Scientist: One arginine stands out at this site: a positive charge on a target loop, beside helices that show mostly small alanines. What is the target, and what are we putting against it?

Colleague: The target is 5-carboxymethyl-2-hydroxymuconate isomerase from Paracoccaceae, possibly one domain of it. The binder is a 114-residue nanobody. Both chains are numbered sequentially from their first residue shown.

Target sequence: MPHIVLEHGGLDQPLHPLMQALAEAVAAHPAVPRDAVKVRAHRVDYLLLSGEPSFAHVTLRLMDTRGADQHSELADAVMEVLRRDLPETCALCVETVAIPKASFRKR

Starting nanobody: QVQLQESGGGLVQAGGSLRLSCAASGSIGSIERMGWYRQAPGKQREFVAISSNVVHIYAGSVKGRFTISRDNAKNTVYLQMNSLEPEDTAVYYCNVEDDYGEYWGQGTQVTVSA

Backbone model:
Amino acid sequence: MPHIVLEHGGLDQPLHPLMQALAEAVAAHPAVPRDAVKVRAHRVDYLLLSGEPSFAHVTLRLMDTRGADQHSELADAVMEVLRRDLPETCALCVETVAIPKASFRKR
Amino acid sequence: QVQLQESGGGLVQAGGSLRLSCAASGSIGSIERMGWYRQAPGKQREFVAISSNVVHIYAGSVKGRFTISRDNAKNTVYLQMNSLEPEDTAVYYCNVEDDYGEYWGQGTQVTVSA
């Protein structure tokens, strides 16, 4: 159950197209079930960056049953979308976080 | 009925290059994904590269050496394989997914000699 958490600031563009592209990119991976991807975005009002006018940081949350190769492949897919759809001046980061499956609950 | 025509396999020395092609024809719908899988003798089939409408995804073992591309007008996907290693030796299978189903090619042999 991949969760995409987008933290962002300083961007002057609507983000729904980016959020859709991120979900589609993660869902394109063969190890990701269709319709399993959830996306949310959080705008950050106060930034201190090293000269960049904006940033986008994606935390991709994945069940701990996935290995390091899958984390890397999915992070690359997310970064490809970010580079394509955001300004070149935007600072970009992608990280992955393992969710302990044993303690995860959903409806 | 959908047909997949694969080409471009063969024998090459380590460090060499090959380009695979796969054209989808027949009653193909709206293509969502095209890609390549491979199966070496005695091993399970593994993902190599996928081209979706938004992104290209590569297996970690081929990233930086292989490049997937597609020509949507021809319903054709390509795999440029550079810096080939003996470990890349396998039967390579084209995989296409449209809005109705998933289709597989017959496979093309790629052999990389030391």

Scientist: How do the two chains meet at the start?

Colleague: The arginine is the target's R34, and the binder's E32 (CDR1) and E97 (CDR3) both form salt bridges with it. Binder R33 hydrogen-bonds through its side chain to the backbone of target A27 and A28, though it sits near R34, which has the same charge. In CDR2, V54, V55 and I57 cover the target's alanine-rich helices, and I50 rests on target P30. All structures and rankings here are computed, not measured, so whether any design really binds is unknown.

Scientist: Take R33Y+V55I first. One replacement is in CDR1, the other in CDR2. What happens?

Colleague: For R33Y+V55I, predicted binding is greatly reduced, and the starting design remains the current lead. R33 held the backbone of target A27 and A28, while V55 lay against target A25, A77 and E80. The variant has no reliable predicted placement, so its new contacts can't be read. Tyrosine's loss of positive charge may matter, but V55I changes too, and the pair doesn't separate them.

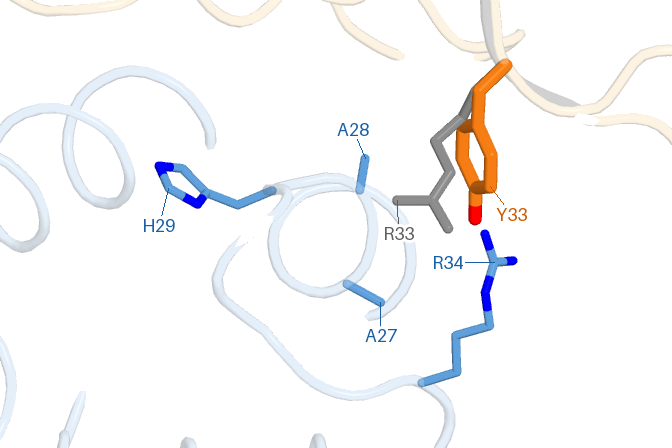
R33Y in close-up, laid onto the earlier design's pose, with the old side chain gray, the new one orange and target residues A27, A28, H29 and R34 blue. Only one of the repeated predictions is pictured each time, with dashes for its possible hydrogen bonds; only those that persist from model to model count as bonds in the text.

Scientist: Next is E32L+R33K+I50M+Y58W, two replacements in CDR1 and two in CDR2. How does it compare with the current lead?

Colleague: E32L+R33K+I50M+Y58W is far inferior by the score, so the lead doesn't change. E32 had paired with target R34, I50 had covered target P30, and Y58 only grazed target E73. Again the model commits to no arrangement. Leucine can't replace glutamate's negative charge beside an arginine, which is a plausible contributor, but four changes together leave the blame open.

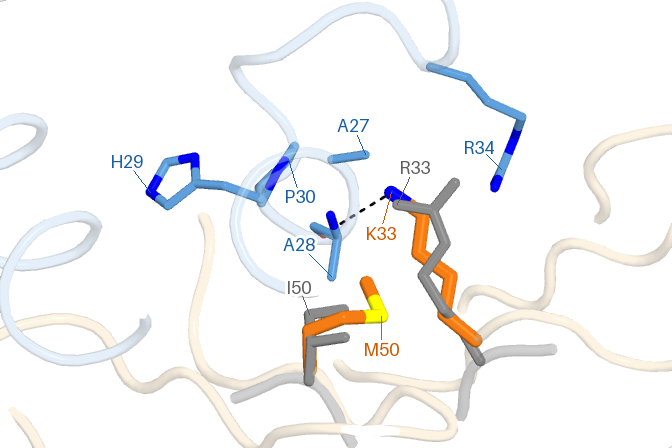
R33K and I50M in close-up, with target residues A27, A28, H29, P30 and R34.

Scientist: What about I50V+D99T? That trims a CDR2 side chain and swaps a CDR3 acid for a threonine.

Colleague: With I50V+D99T, predicted binding is improved, and this variant becomes the current lead. The contacts don't explain why. I50 lay firmly on target P30, whereas V50 only brushes P30 and A28. Position 99 has no steady target contact before or after. The gain belongs to the pair, since neither replacement is tested alone.

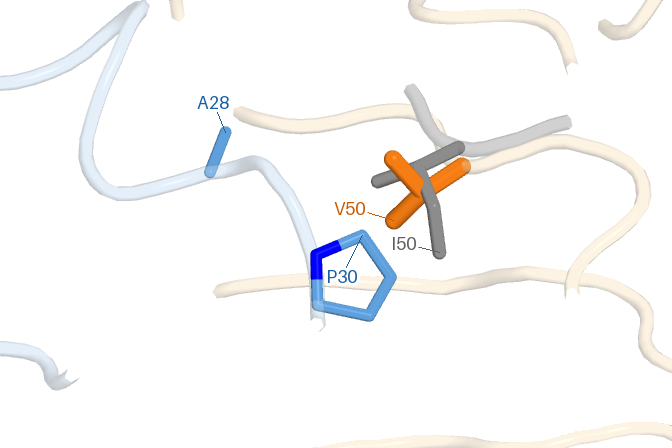
I50V in close-up, with target residues A28 and P30.

Scientist: Now E32Q+I57N on that lead: a neutral side chain in CDR1 and a polar one in CDR2. Which way does it go?

Colleague: E32Q+I57N brings a large predicted loss, and I50V+D99T stays in front. E32 had its salt bridge to target R34, and I57 sat against target A28, H29 and A77. No trustworthy complex is predicted for the variant. Glutamine gives up the charge and asparagine gives up greasy surface, so either could plausibly hurt. The pair can't say which does.

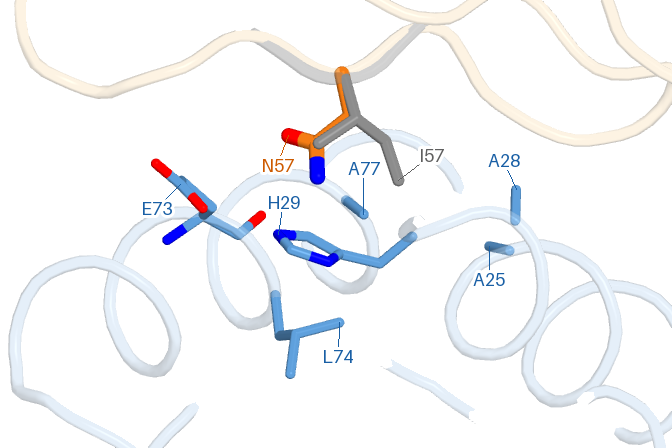
I57N in close-up, laid onto the earlier design's pose, with target residues A25, A28, H29, E73, L74 and A77.

Scientist: R33Y returns here, this time as R33Y+V55N. Does the new partner or the new background matter?

Colleague: R33Y+V55N is far inferior to the current lead, which is kept. The binder's R33 again loses a readable hold on the target's A27 and A28 backbone, and V55 its place against A25, A77 and E80, because the predicted placement is unreliable. Asparagine is more polar than valine and may suit that alanine surface less well. Still, R33Y is present in both losing pairs, so position 55 isn't isolated.

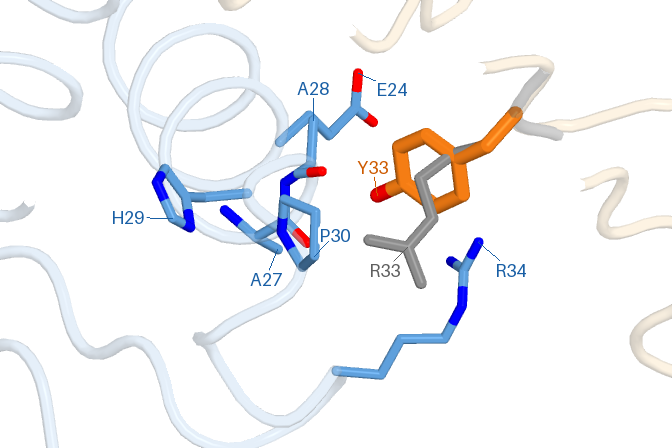
R33Y in close-up, laid onto the earlier design's pose, with target residues E24, A27, A28, H29, P30 and R34.

Scientist: And S52G+Y58W, both in CDR2?

Colleague: For S52G+Y58W, computed binding goes down sharply, and the lead stands. That is a big effect for two residues that did little: S52 only grazed target A28, and Y58 only grazed target E73. The variant's position on the target is unresolved. Tryptophan's bulk may be hard to fit here, but the glycine could equally be involved.

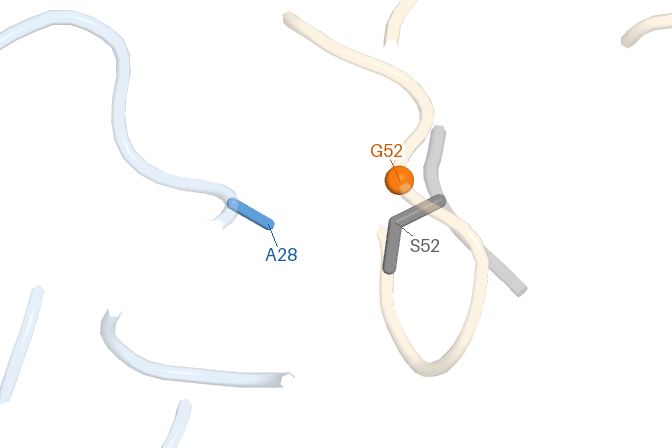
S52G in close-up, with target residue A28.

Scientist: Suppose CDR2 gets greasier instead, with S52V+I57L?

Colleague: S52V+I57L is inferior by the score, a clear loss but not a collapse, and it isn't carried forward. V52 now rests on target A28, and L57 keeps I57's contacts with A28, H29 and A77. Nearby, though, the unchanged V54 loses its packing on target E24 and A25 and its backbone hydrogen bond to R84. The new side chains may shift the loop slightly, so a local gain costs more next door.

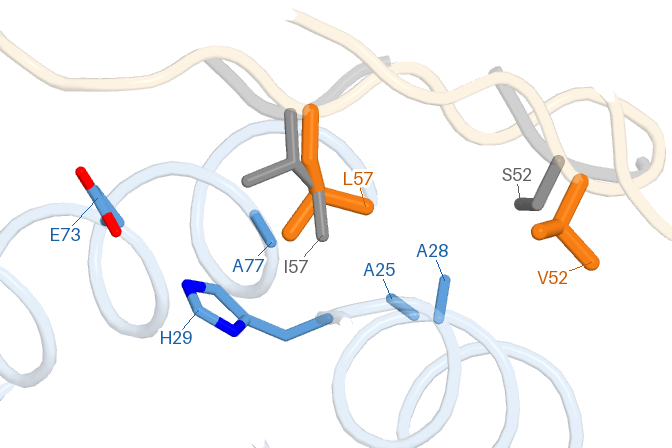
S52V and I57L in close-up, with target residues A25, A28, H29, E73 and A77.

Scientist: Then V55A+Y58G+A59V+E97Q, three replacements in CDR2 and one in CDR3?

Colleague: V55A+Y58G+A59V+E97Q suffers a large predicted loss, so the current lead holds. V55 had filled space against target A25, A77 and E80, and E97 had a salt bridge with target R34. Y58 and A59 touched E73 only lightly. No dependable interface is predicted. Alanine covers less surface than valine, and glutamine lacks glutamate's charge, but the four effects can't be untangled.

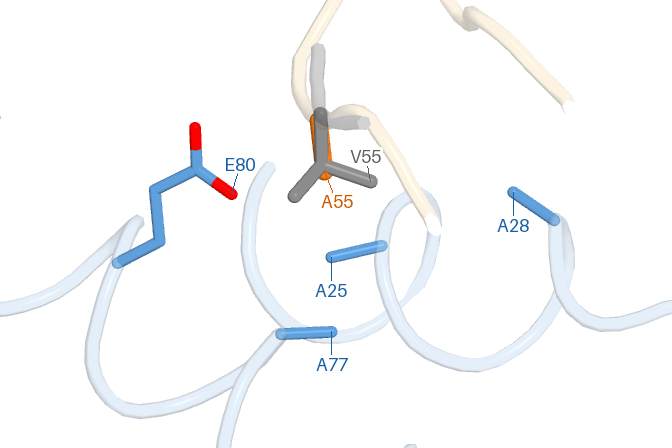
V55A in close-up, with target residues A25, A28, A77 and E80.

Scientist: Another set of four: R33K+V54Q+I57F+Y58M. Lysine keeps the charge at 33, and the rest is in CDR2. The outcome?

Colleague: R33K+V54Q+I57F+Y58M gives a predicted gain and becomes the current lead. Q54 keeps V54's contacts with target E24 and A25 and its backbone bond to R84, then adds A21 and side-chain hydrogen bonds to E24 and R84. F57 extends I57's coverage to E73. K33 touches the target more lightly than R33 did, and M58 has no steady contact. D98 gains a backbone hydrogen bond to R34, while G60 and K63 lose their bonds to E73 and D76. Broader CDR2 contact may help, but the credit stays with the set.

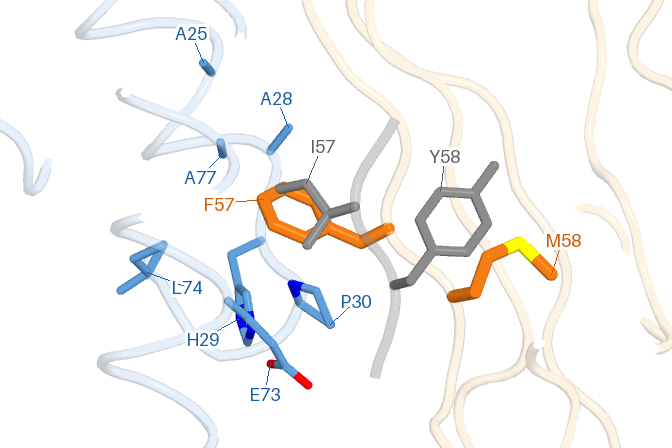
I57F and Y58M in close-up, with target residues A25, A28, H29, P30, E73, L74 and A77.

Scientist: With that lead, E97V can be judged alone. What does removing the CDR3 acid do?

Colleague: E97V leaves predicted binding unchanged, so the current lead is retained. The salt bridge from E97 to target R34 disappears, and V97 makes no steady contact in its place. E32 can still offer R34 a negative charge, which may be why the second acid is dispensable.

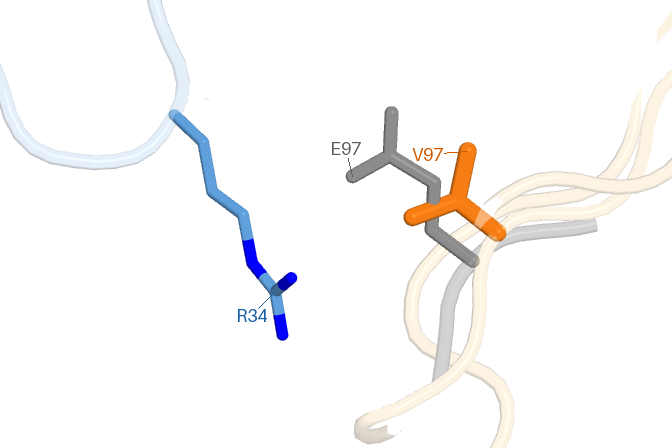
E97V in close-up, with target residue R34.

Scientist: And E97L, a slightly larger greasy side chain at the same position?

Colleague: E97L makes predicted binding much worse, and the lead stays put. The salt bridge to R34 is lost here too, but valine also lost it without penalty, so missing charge isn't enough of an explanation. Leucine's extra size may be the problem. With no settled placement for the variant, the contacts can't confirm that.

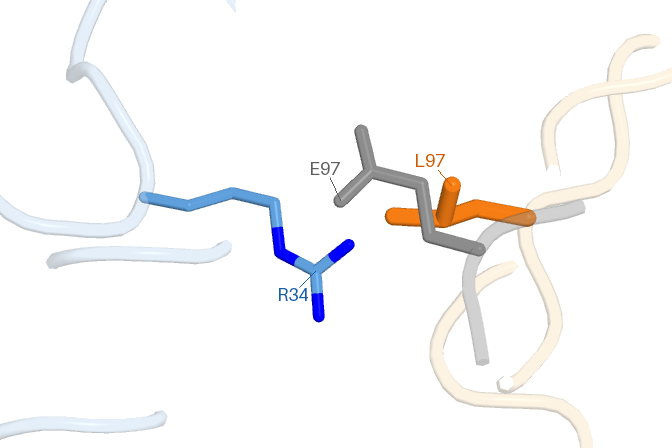
E97L in close-up, with target residue R34.

Scientist: What if isoleucine returns to CDR2 while the CDR3 acid gets longer: V50I+D98E?

Colleague: V50I+D98E is far inferior by the score and is dropped. Yet I50 regains its packing on target P30, K33 gains a side-chain hydrogen bond to the backbone of A28, and K63 recovers its salt bridge with D76. On the other side, position 98 loses its backbone hydrogen bond to R34. That seems small for so large a fall, so the contacts leave the result largely unexplained.

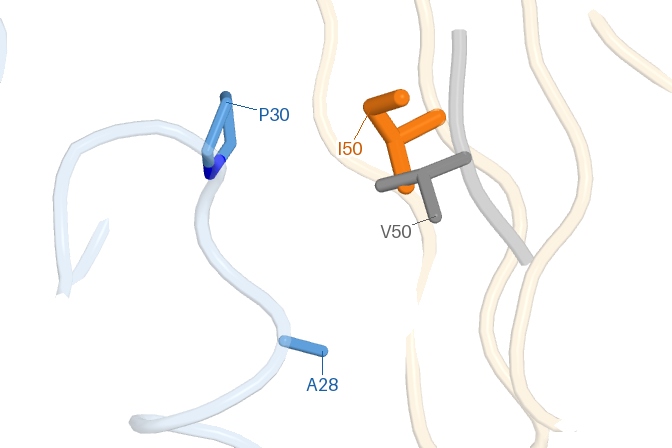
V50I in close-up, with target residues A28 and P30.

Scientist: Back to the aromatic in CDR2. How does F57S do on its own?

Colleague: F57S causes a large drop in predicted binding, and phenylalanine stays in the lead. F57 covers target A28, H29, E73 and A77. Serine is small and polar, so it probably can't fill that surface, and the model finds no convincing placement for the variant.

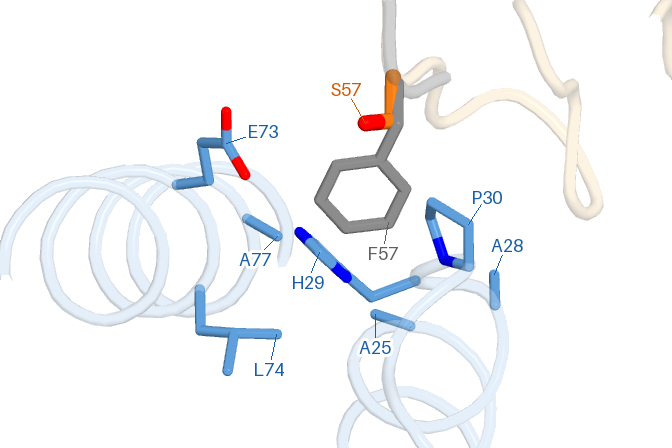
F57S in close-up, laid onto the earlier design's pose, with target residues A25, A28, H29, P30, E73, L74 and A77.

Scientist: And D98Q in CDR3, which removes a charge near the arginine?

Colleague: D98Q is level with the current lead, which isn't replaced. Residue 98 bonds to target R34 through its own backbone, and Q98 keeps that bond. This may be why the side chain's charge matters little here.

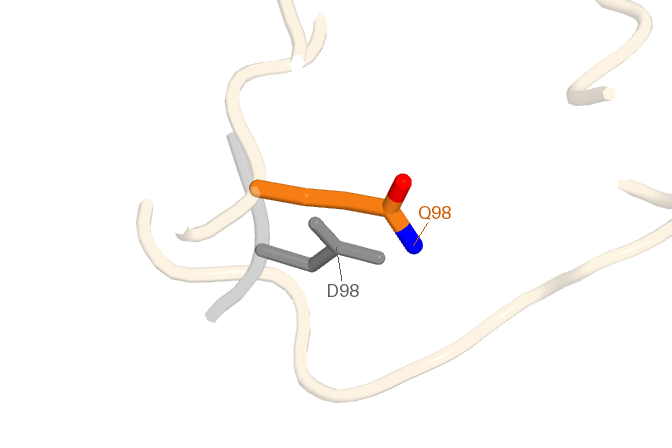
D98Q in close-up; no target residue is close enough to be drawn.

Scientist: Position 57 again, with F57K. Can a long but charged side chain do the job?

Colleague: Not by this prediction: F57K is far inferior, and the lead keeps F57. Lysine has length, but its charge is probably a poor match for a surface rich in alanine. As with serine, the predicted complex loses its definition, so no replacement contacts can be named.

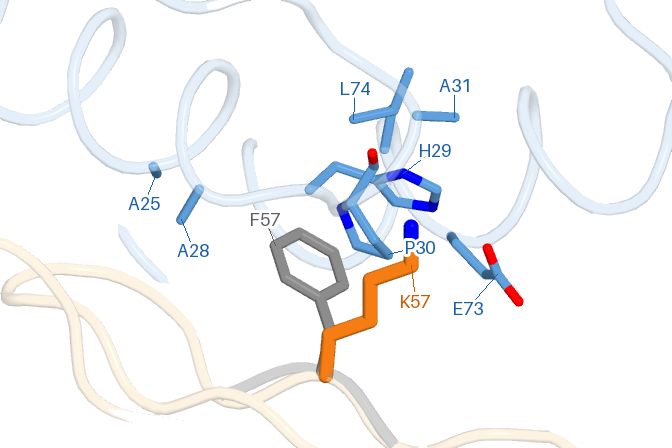
F57K in close-up, laid onto the earlier design's pose, with target residues A25, A28, H29, P30, A31, E73 and L74.

Scientist: Q54V+F57I restores the original residues at both positions. Does the lead need its newer ones?

Colleague: Apparently not as a pair: with Q54V+F57I, predicted binding is unchanged, and the current lead remains. V54 gives up target A21 and the side-chain hydrogen bonds to E24 and R84, while I57 gives up E73. In return, K33 gains packing and a side-chain hydrogen bond at A28, and G60 recovers its backbone bond to E73. D98's bond to R34 goes. These gains and losses may offset one another.

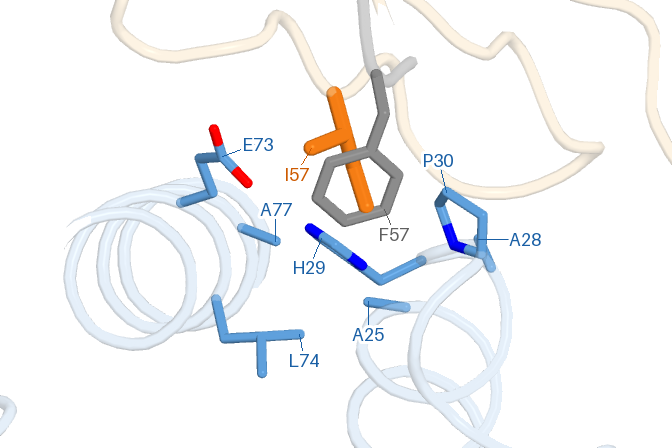
F57I in close-up, with target residues A25, A28, H29, P30, E73, L74 and A77.

Scientist: S52G appeared earlier beside Y58W. What does it do alone, on this lead?

Colleague: Alone, S52G improves predicted binding and becomes the current lead. G52 still only grazes target A28, as S52 did, but K33 now packs against A28. The smaller residue may leave the neighborhood more room. E97 loses its salt bridge with R34, so the contact changes are mixed and explain the gain only in part.

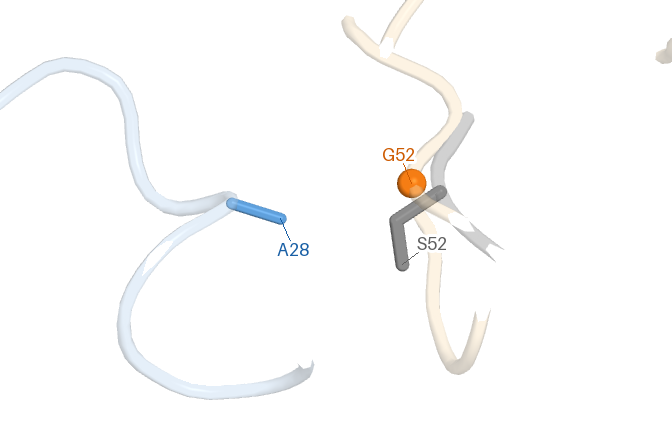
S52G in close-up, with target residue A28.

Scientist: In that background, E97V+D98S removes both CDR3 acids. What follows?

Colleague: E97V+D98S is superior by the score and takes over as the current lead. E97 was only brushing target R34, and V97 does the same. S98 keeps the backbone hydrogen bond to R34, although T99 loses its own. Fewer contacts and a better score don't add up to an explanation. E97V alone was neutral in an earlier lead, but D98S hasn't been isolated.

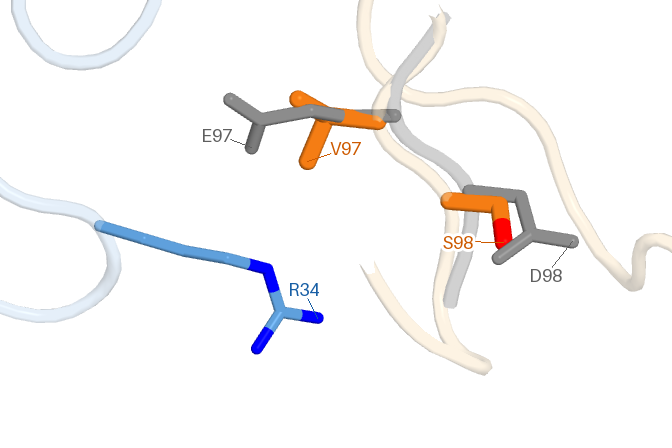
E97V and D98S in close-up, with target residue R34.

Scientist: Finally for position 54, Q54N: the same amide, one carbon shorter?

Colleague: Q54N is inferior by the score, a plain loss, and Q54 stays. N54 keeps the backbone bond to target R84 and packs on A25, and its side chain bonds to the backbone of A21. It loses packing on A21 and E24 and the side-chain bonds to E24 and R84. Asparagine is probably too short to reach them all.

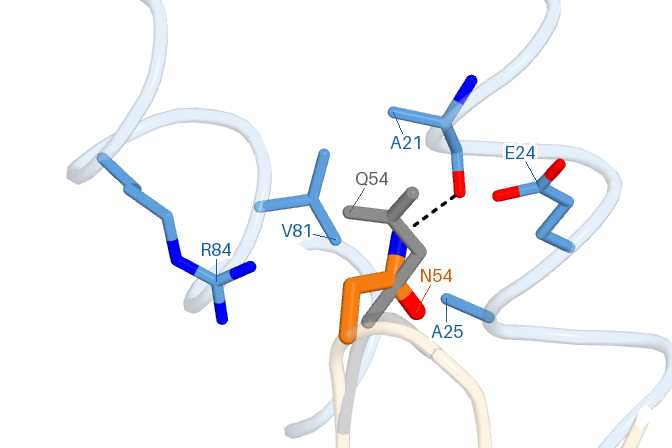
Q54N in close-up, with target residues A21, E24, A25, V81 and R84.

Scientist: Which design comes out best overall?

Colleague: The one created by E97V+D98S. It carries R33K, I50V, S52G, V54Q, I57F, Y58M, E97V, D98S and D99T, and its predicted binding is far better than the starting design's.

Final nanobody: QVQLQESGGGLVQAGGSLRLSCAASGSIGSIEKMGWYRQAPGKQREFVAVSGNQVHFMAGSVKGRFTISRDNAKNTVYLQMNSLEPEDTAVYYCNVVSTYGEYWGQGTQVTVSA

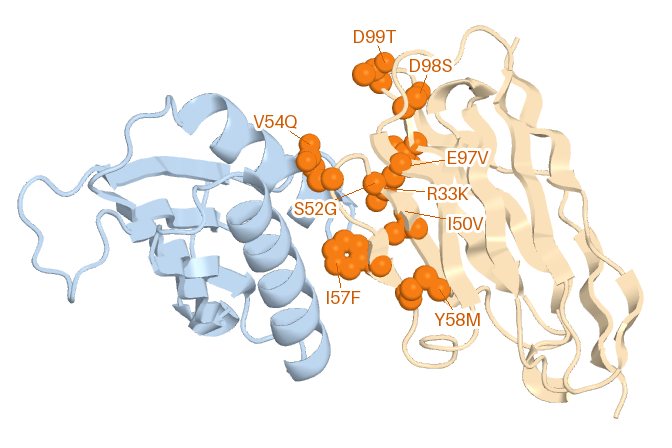
The whole final complex, with the target pale blue, the binder pale orange and the side chains that differ from the start shown as orange spheres.

Scientist: So what does this target want from a binder?

Colleague: The predictions favor a greasy CDR2 surface over the target's alanine-rich helices. At binder position 57, phenylalanine works, and isoleucine matches it when V54 returns too. Serine and lysine each fail alone there. V55 fills the space by target A25, A77 and E80. Isoleucine, asparagine and alanine appear there only in losing combinations, so keeping valine is the cautious choice.

Scientist: And position 54?

Colleague: Glutamine reaches target A21, E24 and R84 and beats asparagine. Valine is also workable, at least alongside I57. At 52, glycine helps once the rest of the loop suits it, while valine appears only in a losing pair. Tryptophan at 58 is in two losing sets, so it is a risk rather than a proven fault.

Scientist: What should face the arginine?

Colleague: An acid at position 32, which keeps its salt bridge with target R34 in the final design. Both variants that remove it do badly, though never as single replacements. A second acid at 97 isn't needed: valine is tolerated, but leucine is not. At 98, the backbone bond to R34 survives with glutamine or serine, while glutamate falls in a losing pair.

Scientist: That leaves position 33.

Colleague: Lysine is in the best design, where its side chain bonds to the backbone of target A27 and it packs on A28. Tyrosine is in two losing pairs, so a positive side chain looks safer, with that doubt attached. At 50, valine belongs to a winning pair even though it touches P30 less than isoleucine. More contact alone doesn't guarantee better predicted binding.